Swapping residues in an antibody against a bacterial Gcp-like domain-containing protein

The target was a Gcp-like domain-containing protein from bacteria, with this sequence: MKKEKITLQLKDNKKVIGSSLWNDENNLSEKLLPEIDKLIRKNKINKENIKLTVKTDIPAGYTTTRIAKSVANAWNYANK

The starting antibody Fv, numbered sequentially along VH and along VL: VH: QVQLKESGPGLVAPSQSLSITCTVSGFSLTDYSVNWIRQPPGKGLEWLGMISAGGYPGYNSALKSRLSITKDNSKSQVFLKMNSLQTDDTARYYCARRVLSEPPIDGFDYWGQGTLVTVSA VL: DIQMTQTTSSLSASLGDRVTISCRASHDIDDDLNWYQQKPDGTLKLLIYYTDNLQSGVPSRFSGSGSGTDYSLTISNLEQEDVATYFCQQYEDYPYTFGGGTKLEIK

Modelled complex:
Amino acid sequence: MKKEKITLQLKDNKKVIGSSLWNDENNLSEKLLPEIDKLIRKNKINKENIKLTVKTDIPAGYTTTRIAKSVANAWNYANK
Amino acid sequence: QVQLKESGPGLVAPSQSLSITCTVSGFSLTDYSVNWIRQPPGKGLEWLGMISAGGYPGYNSALKSRLSITKDNSKSQVFLKMNSLQTDDTARYYCARRVLSEPPIDGFDYWGQGTLVTVSA
Amino acid sequence: DIQMTQTTSSLSASLGDRVTISCRASHDIDDDLNWYQQKPDGTLKLLIYYTDNLQSGVPSRFSGSGSGTDYSLTISNLEQEDVATYFCQQYEDYPYTFGGGTKLEIK
């Protein structure tokens, strides 16, 4: 079983104000958007400089890493 | 007690291949990635690549064509292979564990002592 | 690649001094910056992660600061055991890159 980690970090002016971590078990499509939504609901309170970042120990160039980072980038663009 | 230890050939001739073994204890290779870093004498540190907990390798693009990183989880060993050595590949080679956790720590929290590899004709 | 620069390659100070080691990134690294200590025997340890968080077991006289492209490590009340080379490292993007190191000596 894969045990690579994916973490989401919600930042307010570069301070991490919330995070979420799970193991990638071929479940990115099931986990990514719900975990983003959960993180935003819990921590976002009308802040203008909120940024979502993704860290993972899945190497660059793998589809999971590309998708996770692309979704976070799209979210940040839409919410600036 | 987390430990990593590198074992390598010491002296290698140019154009030959380097093989280094990192033996770990106190943690499972199925839970953490292991990273390779080198340091030429009197110089700074260069990240070479890694192997993930699931066995996926990642490489510094500058060196990718010459590198292979593999592991054996049951032996707690990570293997670095580098082809086509030149004298400027002389360095101390380290393996290090990467922690990625919640609360969000991300860094090389444990390092081996390093093994010196000299590439000399 | 993100280049990391430590313009001061060596530093000499007295016991009890406060020293500051600078690190600059070629691109904004969003506080994804670690500091490592390399002792004279070559052994490395993580001192500070994410700009200003002390790793477990690191004395509180070590501190980190910075943002964007400019970061620093401060050692207060310098002790003999602090003789080492200090490296900054970014983990914002692959490949991970290190500063050139700042060697600290006690005079």

All structures, and whether each swap helped or hurt binding, were predicted by computation and never checked by measurement.

The first mutant swapped P to T at position 103 of VH, in CDR-H3, and came out level with the starting design in the prediction. The proline had no lasting contact with the target, and the threonine only grazed target Q9. Next door, VH E102 added a backbone hydrogen bond to target S19, to no evident benefit. The starting design remained the template, the best design so far and the one on which the next swap was made.

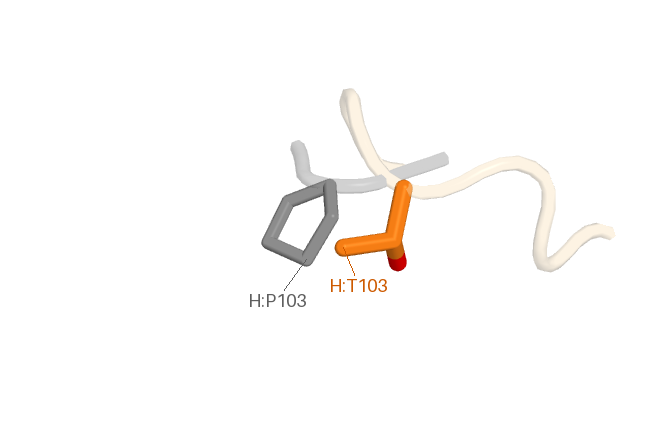
P to T at VH position 103, with no target residue near enough to draw; close-ups show the old side chain in gray, the new one in orange and target residues in blue. These views use one predicted model apiece and draw its polar contacts as dashes; the discussion ignores those that don't recur across predictions.

Swapping Y to L at position 50 of VL, in CDR-L2, also ended in a predicted tie. The tyrosine had rested against target K11 and V16 and hydrogen-bonded to the backbone of K14. Leucine, which has no hydroxyl, kept only the contact with V16. The ring and its hydrogen bond therefore seemed dispensable, at least with a nonpolar side chain still in place.

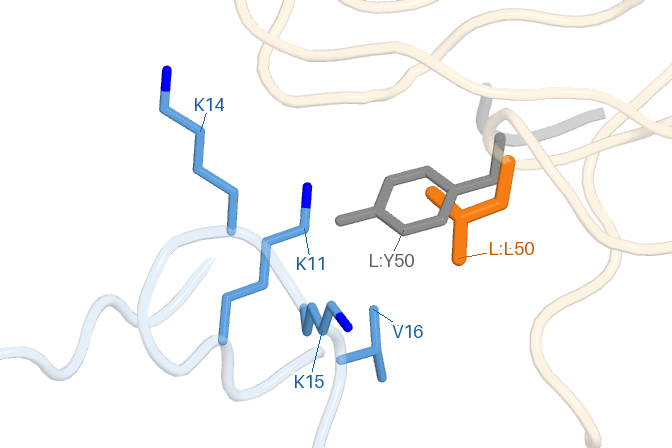
Y to L at VL position 50, with target K11, K14, K15 and V16.

A mutant with D to I at position 30 of VL, in CDR-L1, came out far behind in the prediction. The aspartate had formed salt bridges with two target lysines, K11 and K51. The mutant could not be placed reliably on the target, so there were no new contacts to inspect. The likely cause was that isoleucine offered no charge to a pair of positive side chains. The template kept D30.

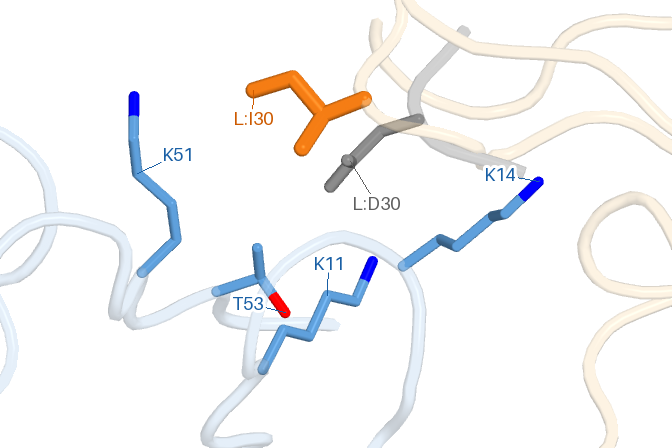
D to I at VL position 30, with target K11, K14, K51 and T53.

With Y to E at position 94 of VL, in CDR-L3, the design came out ahead in the prediction. Tyrosine had simply leaned on target A60. Glutamate kept that contact and added a hydrogen bond to the A60 backbone. A carboxylate is a good acceptor for an exposed backbone NH in a loop, which probably accounted for the gain. This mutant became the template.

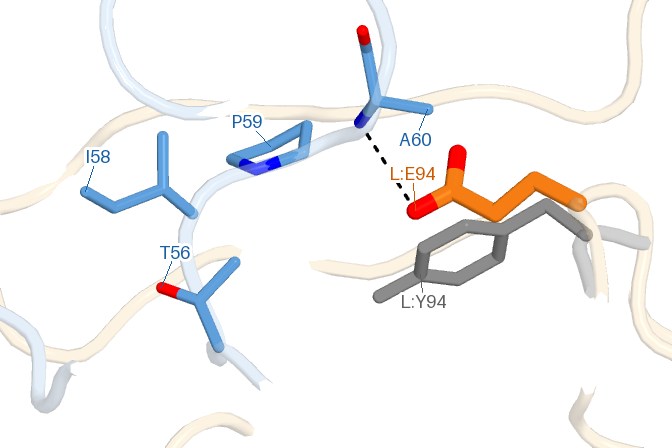
Y to E at VL position 94, with target T56, I58, P59 and A60.

The swap of G to L at position 58 of VH, in CDR-H2, put the mutant far behind the template in the prediction. Glycine had only just reached target P59, whereas leucine packed against it. Elsewhere, VL E94 stopped packing against target A60 and VL Y91 against K55, and the salt bridge to K14 passed from VL D31 to D28. The bulkier residue may have nudged the partners out of register, or the loop may have needed a backbone shape that glycine adopts easily. The swap was dropped.

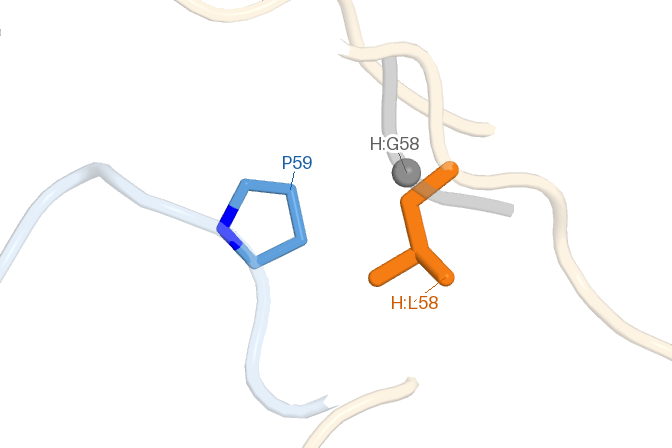
G to L at VH position 58, with target P59.

Changing S to G at position 101 of VH, in CDR-H3, made no appreciable difference to the prediction. Serine had brushed target L21, and glycine held no contact. VH P103 settled against target Q9 and S19, while a few other contacts lapsed, including that of VH E102 with L21. The serine side chain appeared to contribute little, and the template stayed as it was.

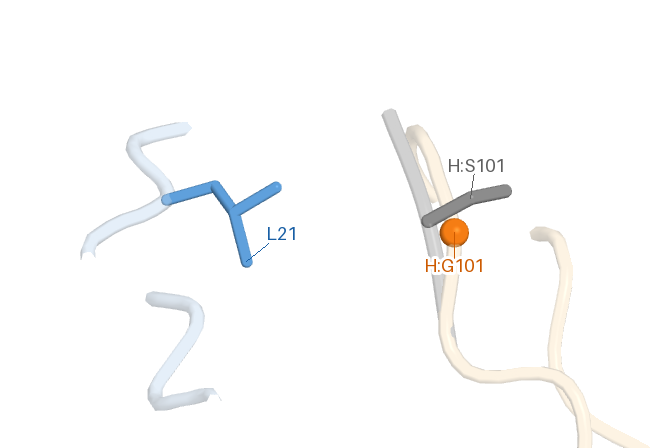
S to G at VH position 101, with target L21.

The mutant carrying S to R at position 33 of VH, in CDR-H1, came out behind in the prediction. Serine had scarcely met target D57. Arginine hydrogen-bonded to the backbone of T56 and D57, and VH R98 gained a salt bridge to D57. However, VL E92 lost its salt bridge to target K55, and VH S52 no longer packed against E4. Making room for a long, charged side chain apparently cost more than the new bonds repaid, so S33 stayed.

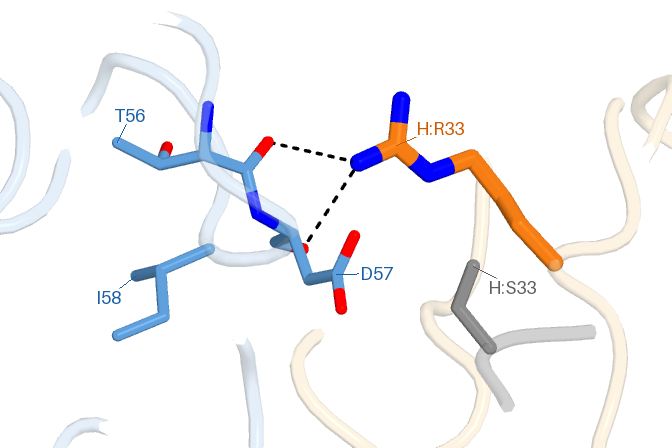
S to R at VH position 33, with target T56, D57 and I58.

Swapping Y to R at position 56 of VH, in CDR-H2, moved the design ahead in the prediction. Tyrosine had lain against target E4, P59 and Y62. Arginine still packed against P59 and Y62, added I58, and formed salt bridges with both E4 and D24. It seemed to suit the site twice over, with a hydrocarbon stem for packing and a positive tip for the two acids. Several distant contacts shifted too, among them a new salt bridge from VL D32 to target K11. The template now carried VH R56 along with VL E94.

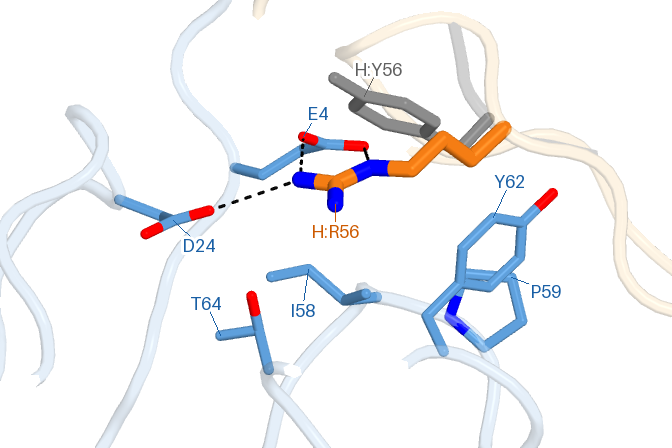
Y to R at VH position 56, with target E4, D24, I58, P59, Y62 and T64.

A swap of P to M at position 57 of VH, also in CDR-H2, came out even with the template in the prediction. Both residues hydrogen-bonded to target Y62 through their own backbone, and such a bond can survive a change of side chain. Some VL contacts rearranged, with D31 replacing D28 as the partner of target K14, to no net effect. Proline was retained.

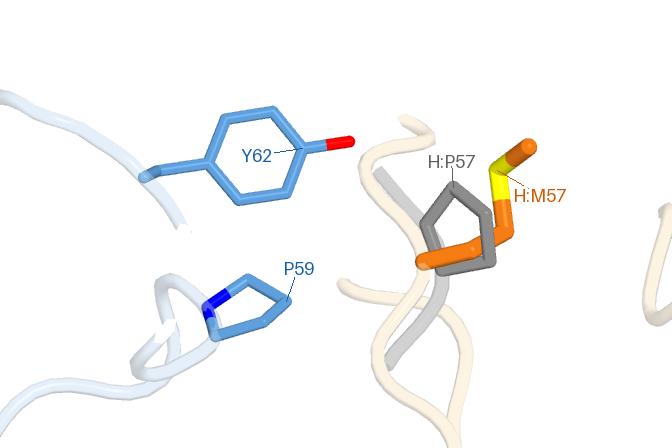
P to M at VH position 57, with target P59 and Y62.

The prediction placed Y to K at position 91 of VL, in CDR-L3, neither ahead nor behind. Tyrosine had packed against target K55 and bonded to it through the VL backbone. Lysine kept the hydrogen bond but gave up the packing and brought a like charge close to K55. The repulsion that might have been expected did not show in the outcome, perhaps because acidic VL D32 and E92 lay nearby. The swap was not adopted.

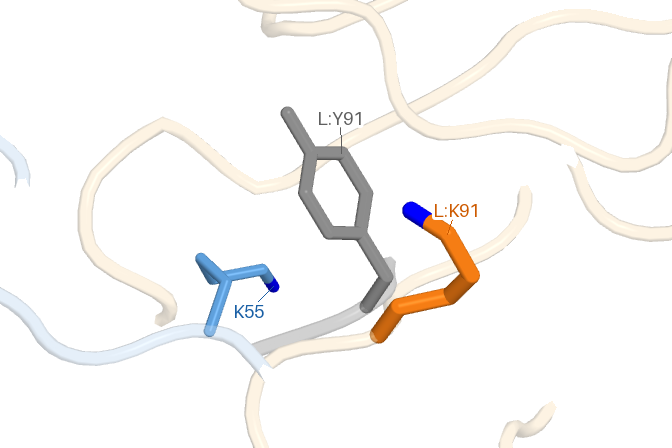
Y to K at VL position 91, with target K55.

Replacing E with A at position 102 of VH, in CDR-H3, left the mutant level in the prediction. Glutamate had hydrogen-bonded to target S19 and packed against S19 and L21, while alanine touched only L21. The bond to S19 was evidently worth little, as often happens when water can serve either partner equally well. The template was unchanged.

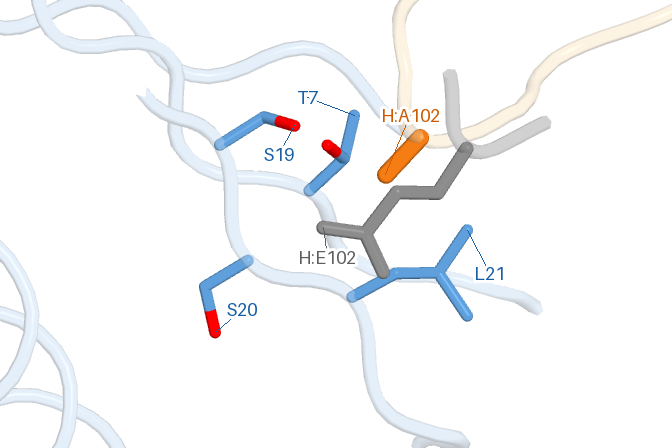
E to A at VH position 102, with target T7, S19, S20 and L21.

E to M at the same VH position 102 gave another predicted draw. Methionine packed against target S19 and L21 as glutamate had, without the hydrogen bond, and VH P103 picked up contacts with T7 and Q9. An acidic, a small and a long nonpolar residue had now fared alike, which suggested that the target asked little of this position. Glutamate stayed.

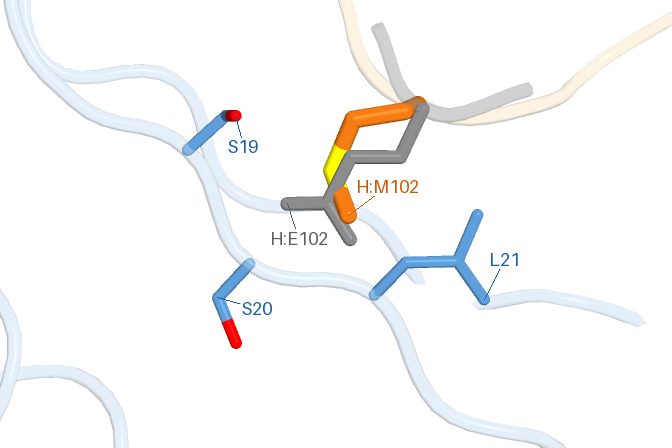
E to M at VH position 102, with target S19, S20 and L21.

The mutant with A to G at position 53 of VH, in CDR-H2, kept pace with the template in the prediction. Alanine had packed against target E4, and glycine made only glancing contact with K3 and E4. One methyl group beside a charged residue apparently added little, and the swap was not carried forward.

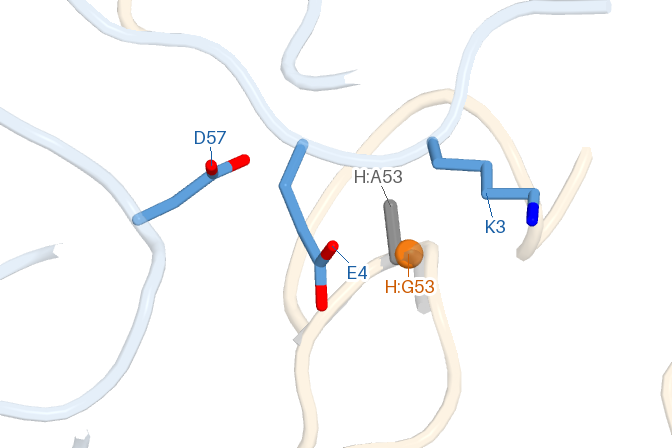
A to G at VH position 53, with target K3, E4 and D57.

When R was swapped to W at position 56 of VH, the design came out behind in the prediction. Tryptophan packed against target P59 and Y62 and hydrogen-bonded to E4, but the salt bridges to E4 and D24 were gone, as was the contact with I58. Both aromatic residues tried here had trailed arginine, which pointed to its charge and reach as the advantage. R56 stayed in the template.

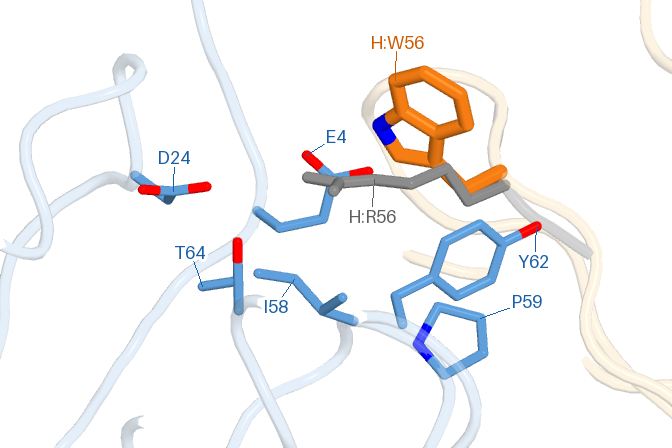
R to W at VH position 56, with target E4, D24, I58, P59, Y62 and T64.

Swapping R to E at position 98 of VH, in CDR-H3, left the mutant far behind in the prediction. Arginine had hydrogen-bonded to the backbone of target T56, whereas glutamate found no stable partner. VH L100 also came away from target T7, and VL Y50 from V16. A carboxylate cannot donate a hydrogen bond to a backbone carbonyl, and it may also have been repelled by nearby target D57. The swap was discarded.

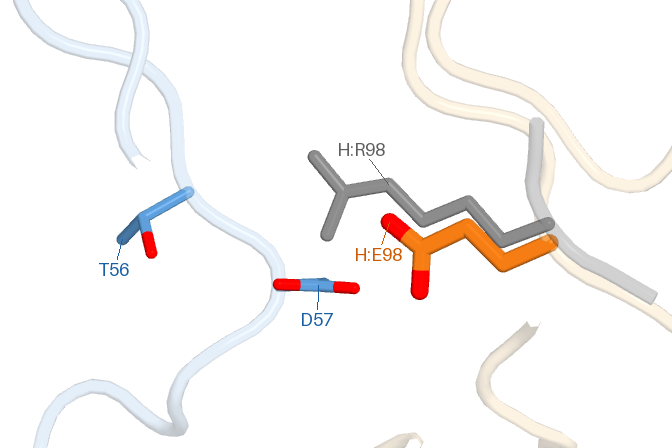
R to E at VH position 98, with target T56 and D57.

P to F at position 57 of VH came out on a par with the template in the prediction. Like proline and methionine, phenylalanine bonded to target Y62 through its backbone, and the ring added no contact. The salt bridge from VL D32 to target K11 disappeared, but it had done so in every mutant of this template, whatever the outcome, so it was probably marginal. P57 remained.

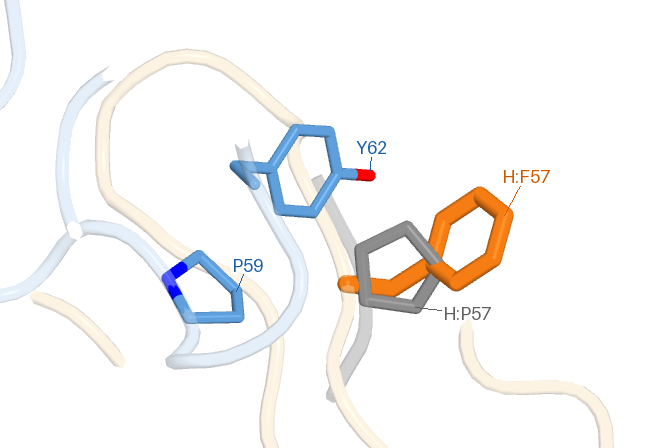
P to F at VH position 57, with target P59 and Y62.

A mutant with G to D at position 55 of VH, in CDR-H2, came out ahead in the prediction. Glycine had only skimmed target E4. Aspartate formed a salt bridge with target K2, while neighboring VH G54 lost its backbone hydrogen bond to E4. Pairing with the lysine seemed to outweigh that loss, and D55 joined the template.

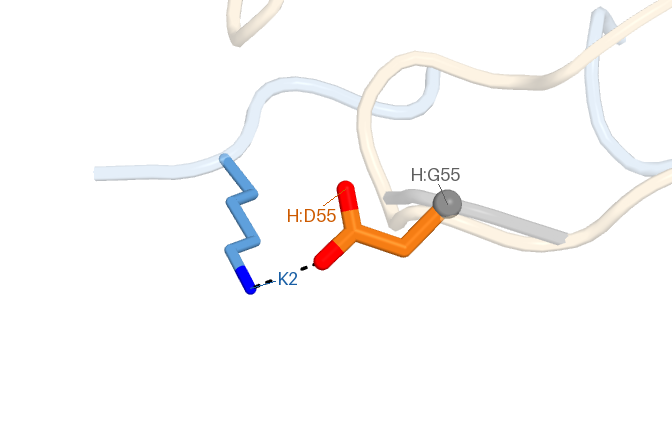
G to D at VH position 55, with target K2.

With Y to L at position 91 of VL, the prediction showed no real change. Leucine kept the backbone hydrogen bond to target K55 but not the tyrosine's packing. VH D106 came to rest against K55, VH R98 brought a like charge near it, and VL Y50 lost touch with target K11. As with lysine here, the surviving backbone bond may have mattered more than the side chain. The template kept Y91.

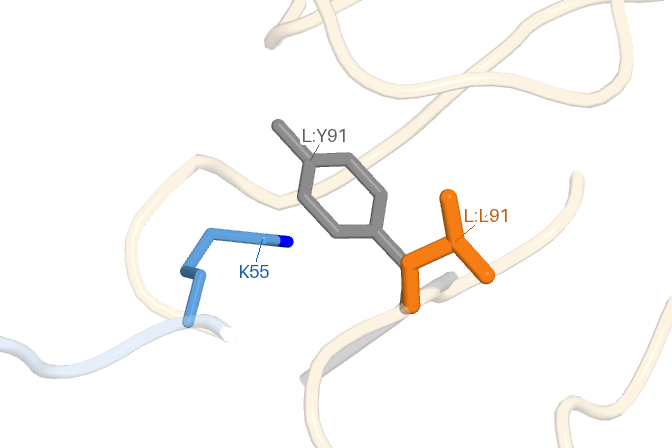
Y to L at VL position 91, with target K55.

The best design overall combined Y to E at VL position 94, Y to R at VH position 56 and G to D at VH position 55. It came out far ahead of the starting design in the prediction, with a confidently modelled interface.

Its sequence was: VH: QVQLKESGPGLVAPSQSLSITCTVSGFSLTDYSVNWIRQPPGKGLEWLGMISAGDRPGYNSALKSRLSITKDNSKSQVFLKMNSLQTDDTARYYCARRVLSEPPIDGFDYWGQGTLVTVSA VL: DIQMTQTTSSLSASLGDRVTISCRASHDIDDDLNWYQQKPDGTLKLLIYYTDNLQSGVPSRFSGSGSGTDYSLTISNLEQEDVATYFCQQYEDEPYTFGGGTKLEIK

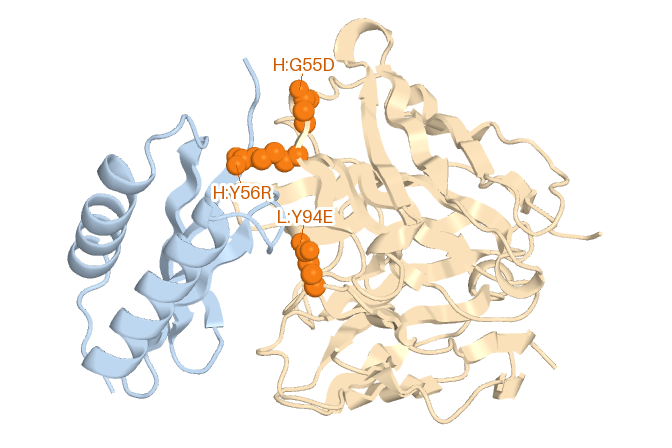
The whole final complex, with the target in pale blue, the antibody in pale orange and the side chains that differ from the start as orange spheres.

Taken together, the predictions favored charges matched to individual patches on this lysine-rich target. They favored acidic side chains at VL 30, facing target K11 and K51, and at VH 55, facing K2. At VH 56 they favored arginine, which paired with target E4 and D24 while packing against I58, P59 and Y62. The backbone of target T56 was served by a donor, VH R98, and that of A60 by an acceptor, VL E94. The modelled interface also included salt bridges from VH D31 to target K3 and from VL D32 and E92 to K55, and packing by VH M50 and L100, though no swap tested those residues.

The predictions were indifferent to the swaps tried at VH 53, 57 and 101 to 103 and at VL 50 and 91, where contacts were light, dispensable or made through the backbone. They argued against a nonpolar residue at VL 30, an aromatic at VH 56, a reversed charge at VH 98, and large side chains in place of VH S33 or G58, where new local contacts came with losses elsewhere in the interface.